Student: The target is a DUF7674 domain-containing protein from Sphingobacteriaceae: MIYDEQICELLKIEVPEIKNDGYSLNSTDCISGIKLLTMYTAKLIEKGSVEGVQKCFLLAEQFMVNGSRLVKSVLTAQFLIRIYPMLKPEKVQNYPFQTLLTGHLLSQYRYSINMDKW

The starting design is an 80-residue minibinder: MDLSKLSLKEFFQIFFSLMYMAKLEGKPNPEYSKSEQQVVDVGMKMYKKIGKKDHKEAKKAFLKGEHLEQSQKDFNKIVN

The two are predicted to dock like this:
């Protein structure tokens, strides 16, 4: 199981290039780590980086499958809610990034767009 | 955890998600970790400030934008 204090270390291992954009991963706080993943993923969507977005979505899937209840809650509230508006088909994008959502991340994404069920 | 890094909206989205996931586990009184308890404690303080004791009613009020300005002030005071 992935706990809240492990999020920033996992980002360092799985997405080391995030440091090259000037972000700091010195916190053990999952809020900071998931906000950083969210901002970086949003940046990659804006740039049209398919490979980069796919890697970030795969890491988010790991957090959704193996994360503690708190990790899953923060991921839903920060990552999915922030990223969802960027994936709408009316946005001018070179790639349908919505098709990269799979598994538990896809299930939670569909739930997140229906806020009355929370 | 450092809740001062959150906006009011971000905090409630975390709190609502946590409460929903705890409900899905089917226990009437879920055991929270230390970090989870911190979120719940702040969320319940916020409910009390808007005069709602029932989670469902407090959630409905928040989603409608009721008490938003005062709630922002109260949240900032609690987490800072």
């Amino acid at each position: 199981m992935i706990y809240d204090e492990q999020i920033c270390e996992l980002l360092k291992i799985e997405v080391p290039e995030i440091k090259n954009d000037g972000y700091s991963l010195n916190s053990t706080d999952c809020i900071s780590g998931i906000k950083l993943l969210t901002m970086y993923t949003a940046k990659l969507i804006e740039k049209g980086s398919v490979e980069g977005v796919q890697k970030c979505f795969l890491l988010a899937e790991q957090f959704m499958v193996n994360g503690s209840r708190l990790v899953k809650s923060v991921l839903t509230a920060q990552f999915l809610i922030r990223i969802y508006p960027m994936l709408k088909p009316e946005k001018v994008q070179n790639y349908p990034f919505q098709t990269l959502l799979t598994g538990h991340l896809l299930s939670q994404y569909r739930y997140s767009i229906n806020m009355d069920k929370w | 955890m450092d809740l001062s890094k959150l906006s009011l909206k971000e905090f409630f989205q975390i709190f609502f998600s946590l409460m929903y996931m705890a409900k899905l586990e089917g226990k009437p009184n879920p055991e929270y970790s230390k970090s989870e308890q911190q979120v719940v404690d702040v969320g319940m303080k916020m409910y009390k400030k808007i005069g709602k004791k029932d989670h469902k009613e407090a959630k409905k009020a928040f989603l409608k934008g009721e008490h938003l300005e005062q709630s922002q002030k109260d949240f900032n005071k609690i987490v800072n």

How does it sit?

Tutor: Its first helix lies along the target helix carrying Ser73, Ala77 and Ile81. Binder Glu25 and Glu36 form salt bridges with target Arg69, and binder Glu10 forms one with target Lys35. All structures and effects on binding here are computed, not measured.

Student: In the binder, Leu18 touches target Arg69 and Ser73, and Glu25 pairs with that arginine. What happens to affinity with Leu18 to Asn and Glu25 to Gln?

Tutor: Predicted affinity falls sharply, and no reliable binding mode emerges. Removing both a nonpolar surface and a negative charge beside target Arg69 is the likely cause.

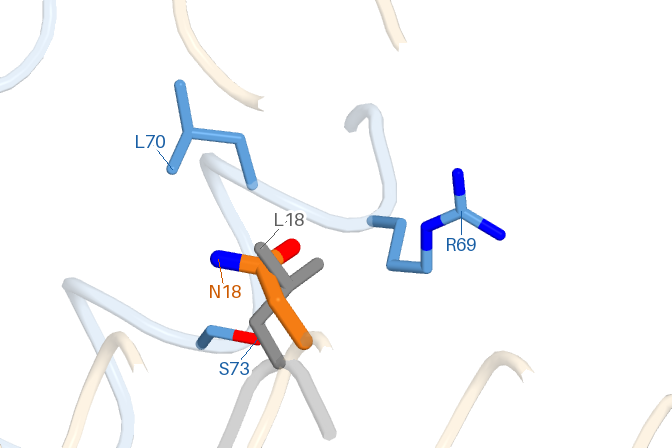
Leu18 to Asn is shown with the old side chain gray, the new one orange, and target Arg69, Leu70 and Ser73 blue. Each close-up shows one of several predicted models, with close polar atoms joined by dashes; some don't hold up in repeat predictions, and the text doesn't count them.

Student: Binder Leu6 rests on target Ile31, and binder Glu36 bridges to target Arg69. Leu6 to Glu with Glu36 to Asp: gain, loss or wash?

Tutor: A large predicted loss, with the binder's placement uncertain. Aspartate may be too short for the bridge, and glutamate suits a nonpolar neighbour poorly.

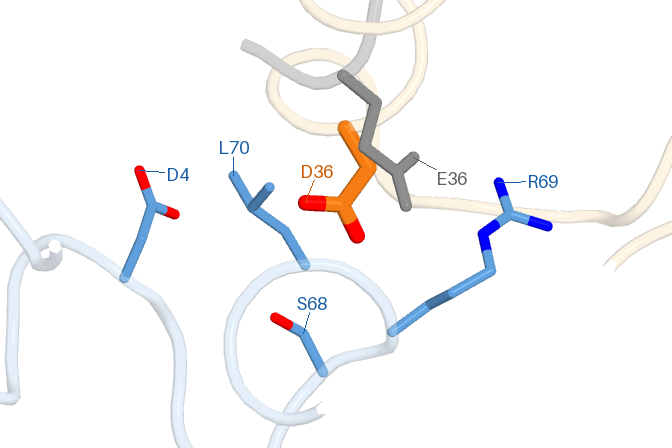
Glu36 to Asp is overlaid on the earlier pose, near target Arg69 and Leu70.

Student: Do Asp2 to Arg, Glu25 to His, Glu36 to Gln and Lys59 to Val sacrifice strength? Both glutamates hold target Arg69, while the other two make little or no contact.

Tutor: Yes, much predicted strength goes, and no convincing complex forms. Target Arg69 loses both acidic partners, which probably matters most.

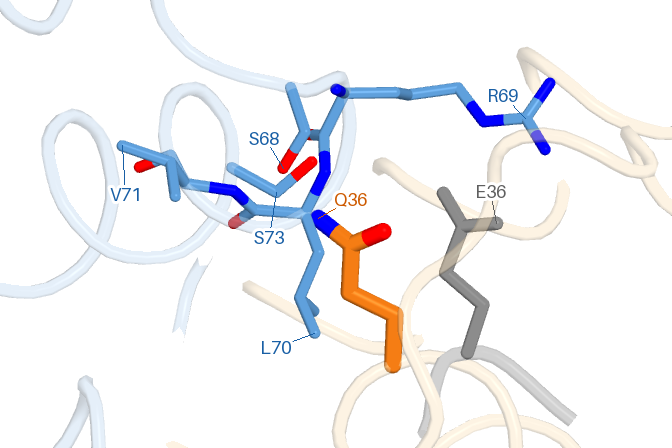
Glu36 to Gln is overlaid on the earlier pose, near target Arg69 and Leu70.

Student: Binder Ala22 touches target Arg69, and binder Ser35 hydrogen-bonds to target Asp4. Would binding suffer with Ala22 to Tyr and Ser35 to Tyr?

Tutor: Yes, it is expected to. Binder Tyr22 keeps its contact and Tyr35 reaches target Asp4, Glu5 and Thr28, but binder Lys5 loses its hydrogen bonds. The bulky rings may shift how the binder sits.

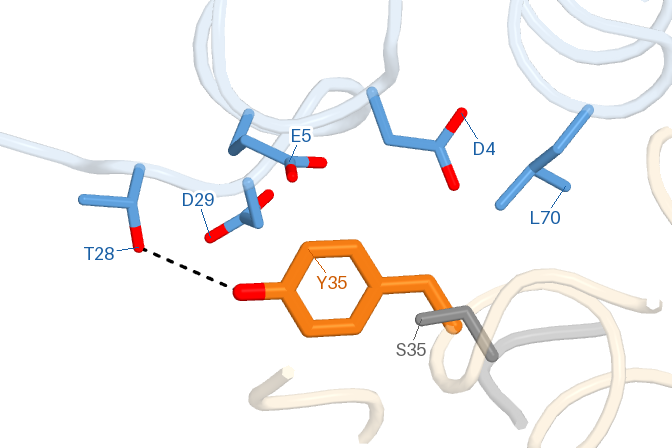
Ser35 to Tyr appears beside target Asp4, Glu5 and Thr28.

Student: Binder Gln13 lies against target Ala77 and Ile81, and binder Glu31 makes a backbone hydrogen bond with target Arg69. How would Gln13 to Asp and Glu31 to Lys alter engagement?

Tutor: They strengthen modelled engagement, making this the running best. Both positions keep their contacts, while hydrogen bonds elsewhere rearrange, so the cause is unclear.

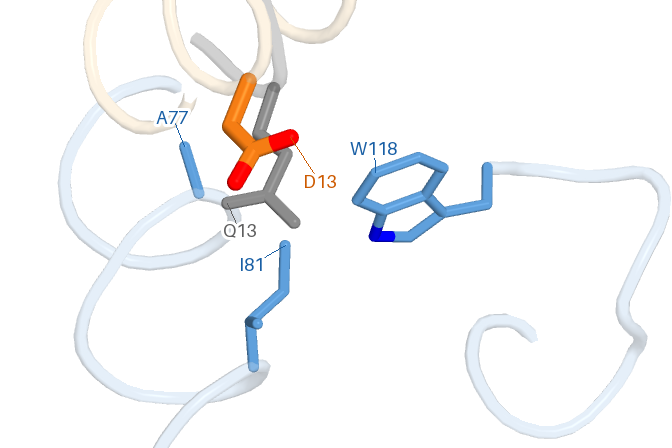
Gln13 to Asp appears beside target Ala77 and Ile81.

Student: Rank Asp13 to Gln, Ala22 to Val, Val39 to Ile and Tyr47 to Ile against the running best. The aspartate touches target Ala77 and Ile81, the alanine touches target Arg69, and the others have no lasting contact.

Tutor: The variant is predicted stronger and becomes the running best. Binder Ile39 now reaches target Leu70, and binder Gln13 meets target Ile81 and Met115. Binder Val22 stays on target Arg69. Added nonpolar packing may help, though no change is isolated.

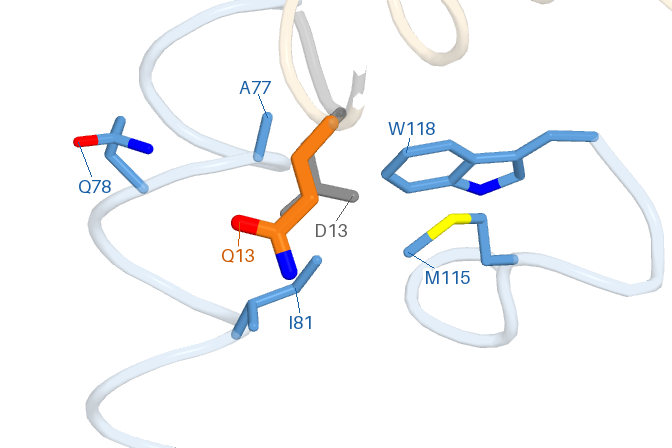
Asp13 to Gln appears beside target Ile81 and Met115.

Student: What do Gln13 to Met and Leu63 to Tyr do to affinity? The glutamine touches target Ile81 and Met115, the leucine target Met115 and Asp116.

Tutor: Predicted affinity falls. Both new side chains reach target Trp118, but binder Tyr20 leaves it and binder Lys59 loses a hydrogen bond. The new contacts may merely displace existing ones.

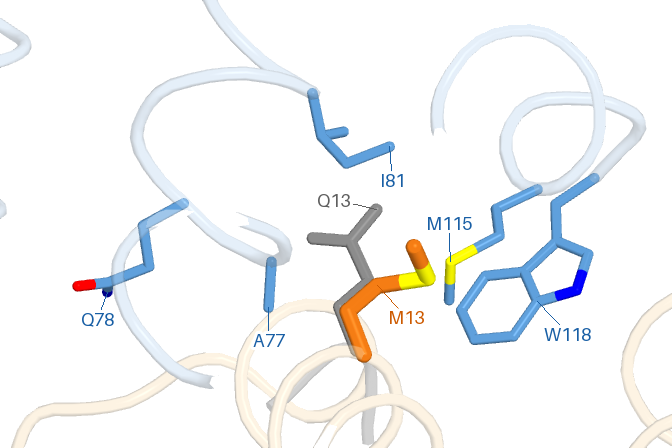
Gln13 to Met appears beside target Ile81, Met115 and Trp118.

Student: Binder Leu3 grazes target Ile31, while binder Glu10 pairs with target Lys35 and touches target Gln78. Leu3 to Val with Glu10 to Ser: gain, loss or wash?

Tutor: A predicted loss. The valine makes no lasting contact, and the serine only brushes target Gln78. The missing salt bridge is a plausible reason.

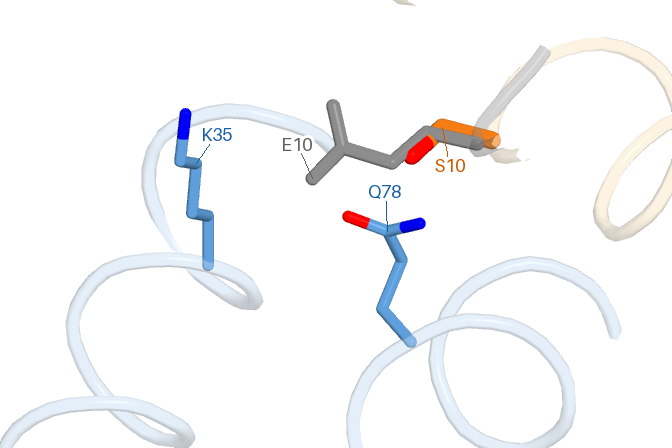
Glu10 to Ser appears beside target Lys35 and Gln78.

Student: Do Glu10 to Met, Phe16 to Ile, Ser17 to Pro and Glu25 to Asn cost strength? The glutamates form salt bridges, the phenylalanine touches target Trp118, and the serine hydrogen-bonds to target Ser73.

Tutor: Yes, predicted strength drops steeply, leaving no trustworthy placement. Both acids are gone, and proline probably distorts the binder's main contact helix.

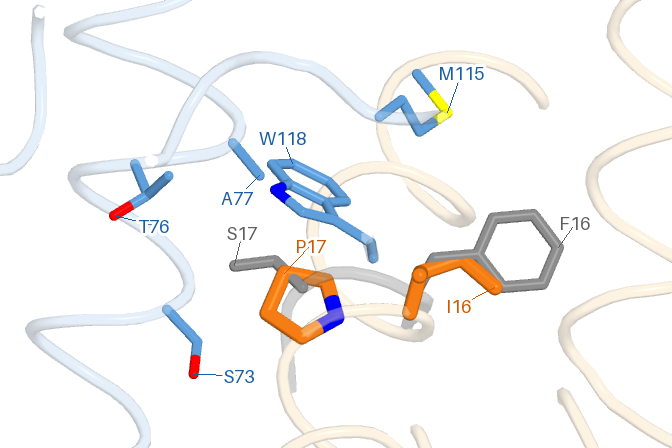
Ser17 to Pro and Phe16 to Ile are overlaid on the earlier pose, near target Ser73 and Trp118.

Student: Binder Leu18 lies against target Arg69 and Ser73, and binder Ser35 skims target Asp4. Would Leu18 to Met and Ser35 to Asp hurt binding?

Tutor: Yes, modelled binding suffers. The methionine loses contact with target Arg69, and the aspartate puts a negative charge close to target Asp4. Either could be responsible.

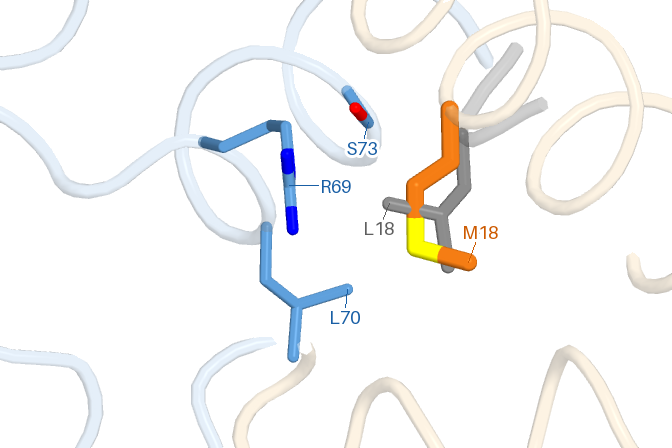
Leu18 to Met appears beside target Arg69 and Ser73.

Student: How would Glu10 to Trp and Lys31 to Pro affect engagement? The glutamate bridges to target Lys35, and the lysine has the backbone bond with target Arg69.

Tutor: They greatly weaken predicted engagement. Proline keeps that bond, while tryptophan touches target Gln78 but cannot form the bridge. That again suggests the acid matters.

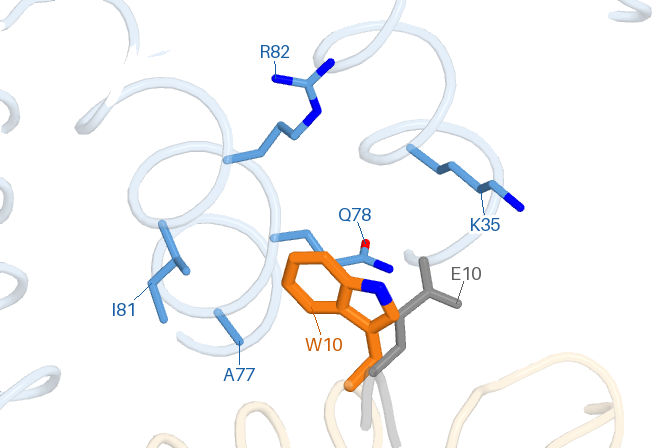
Glu10 to Trp appears beside target Lys35, Gln78 and Arg82.

Student: Rank Ser17 to Ala, Met21 to Tyr, Lys59 to Tyr and Glu66 to Leu against the running best. The serine bonds to target Ser73, and the methionine covers target Arg69, Lys72 and Ser73. The lysine bonds to the target's tail, and the glutamate has no regular partner.

Tutor: The running best is predicted stronger. Binder Ala17 and Tyr21 both reach target Thr76, but binder Tyr59 lets go of the tail. The lost hydrogen bonds may outweigh the gains.

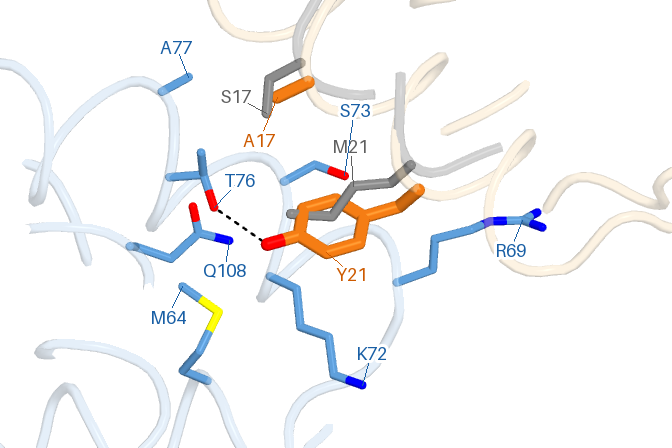
Met21 to Tyr and Ser17 to Ala appear beside target Lys72, Ser73 and Thr76.

Student: What about affinity after Glu25 to Arg and Glu36 to Asp, replacing both salt-bridge partners of target Arg69?

Tutor: Computed affinity plunges, with no dependable pose. Setting one arginine against another while shortening the remaining acid probably undoes this anchor.

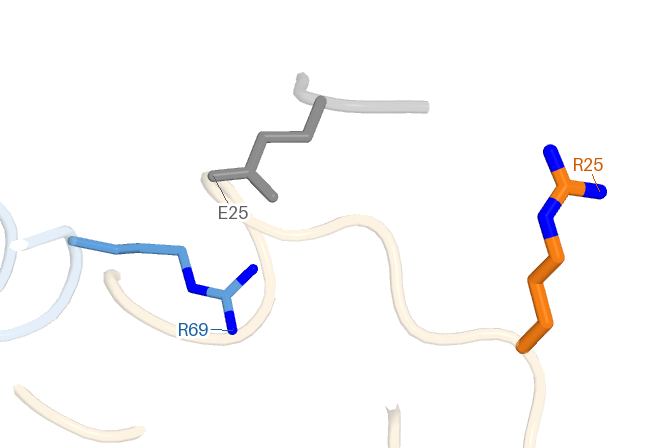
Glu25 to Arg is overlaid on the earlier pose, near target Arg69.

Student: Leu6 to Arg, Phe16 to Tyr, Ser17 to His and Glu25 to Gln: gain, loss or wash? The old residues touch target Ile31, Trp118, Ser73 and Arg69, respectively.

Tutor: A heavy predicted loss, and the complex is uncertain. This step removes a bridging acid, puts charge at a nonpolar contact and may crowd the helix face, so the blame cannot be assigned.

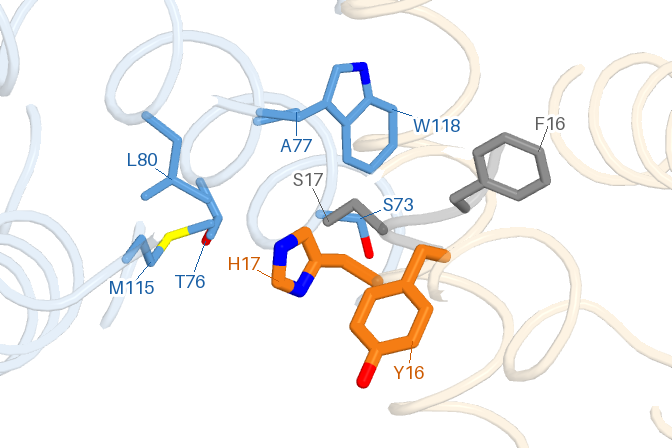
Ser17 to His and Phe16 to Tyr appear beside target Ser73, Thr76 and Trp118.

Student: Binder Gln13 touches target Ile81 and Met115, and binder Ser17 bonds to target Ser73. Do Gln13 to Tyr and Ser17 to Ala sacrifice strength?

Tutor: No, predicted strength improves, and this becomes the running best. The tyrosine spreads over target Ala77, Leu80 and Ile81, and the alanine fits against target Ser73 and Thr76. Binder Glu10 also gains a hydrogen bond to target Gln78. A ring plausibly suits that nonpolar patch, though either change could contribute.

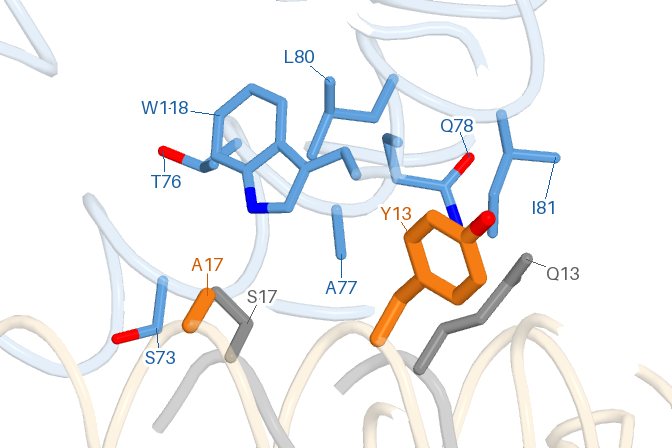
Gln13 to Tyr and Ser17 to Ala appear beside target Ser73, Ala77, Leu80 and Ile81.

Student: Binder Val22 rests on target Arg69, and binder Ser35 grazes target Leu70. Would binding suffer with Val22 to Ala and Ser35 to Glu?

Tutor: Yes, according to the prediction. Alanine still touches the arginine, but the glutamate sits near target Asp4. Repulsion is plausible, as with aspartate there.

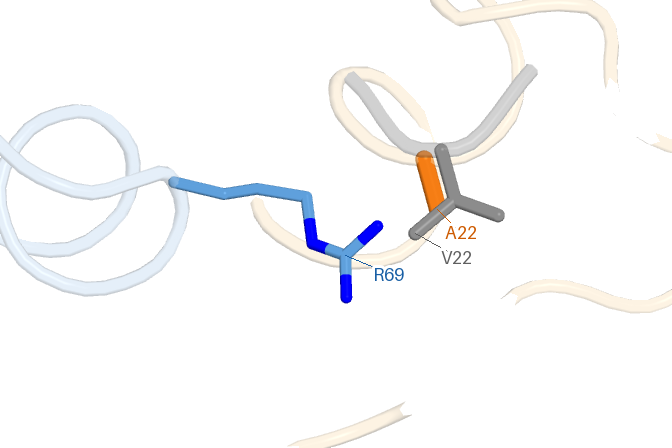
Val22 to Ala appears beside target Arg69.

Student: Binder Ile14 sits on target Val74 and Ala77, and binder Glu36 on target Arg69 and Leu70. How would Ile14 to Thr and Glu36 to Tyr alter engagement?

Tutor: Modelled engagement weakens greatly. The threonine touches target Ser73 and Val74, while the tyrosine finds no stable partner. Losing a salt bridge and some nonpolar surface probably explains it.

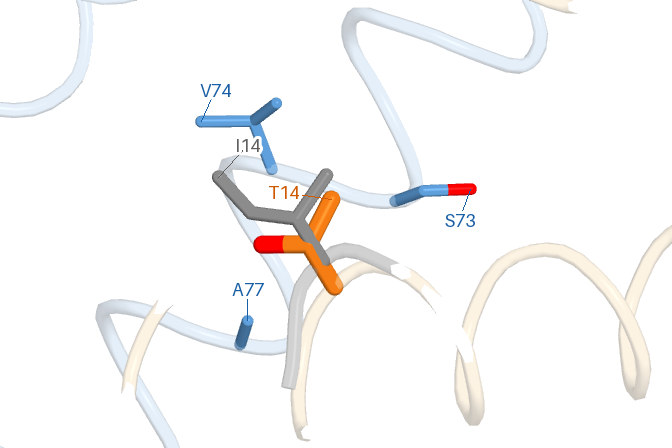
Ile14 to Thr appears beside target Ser73, Val74 and Ala77.

Student: Which design is best overall?

Tutor: The one carrying Tyr13, Ala17, Val22, Lys31, Ile39 and Ile47, predicted to bind far better than the start: MDLSKLSLKEFFYIFFALMYMVKLEGKPNPKYSKSEQQIVDVGMKMIKKIGKKDHKEAKKAFLKGEHLEQSQKDFNKIVN

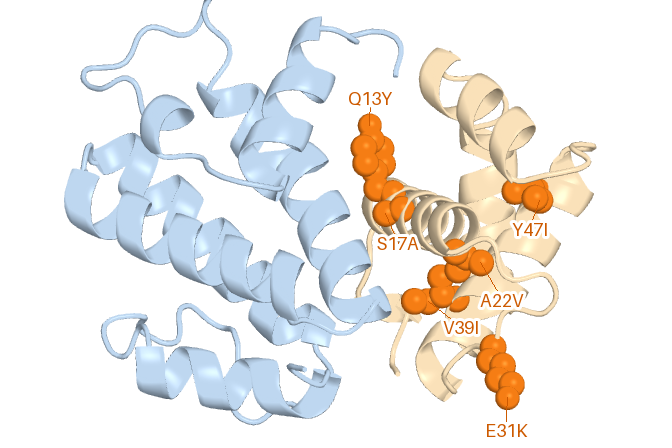
The final complex shows the target pale blue and the binder pale orange, with side chains that differ from the start as orange spheres.

Student: So what does this target want from a binder?

Tutor: The predictions favor glutamates facing its positive charges: binder Glu25 and Glu36 at target Arg69, and binder Glu10 at target Lys35 and Arg82. Every step that replaces one fares worse, though always alongside other changes.

Between those anchors, they favor a largely nonpolar helix face. That means binder Tyr13 over target Leu80 and Ile81, binder Ile14 on target Val74, and a small residue at binder position 17. Binder Leu18, Met21 and Val22 surround target Arg69, and off the helix binder Leu6 covers target Ile31.

They disfavor designs with charge at binder position 6, proline or histidine at 17, or an acid or bulky ring at 35, near target Asp4. Extra contacts alone do not ensure better predicted binding, especially when existing ones are lost.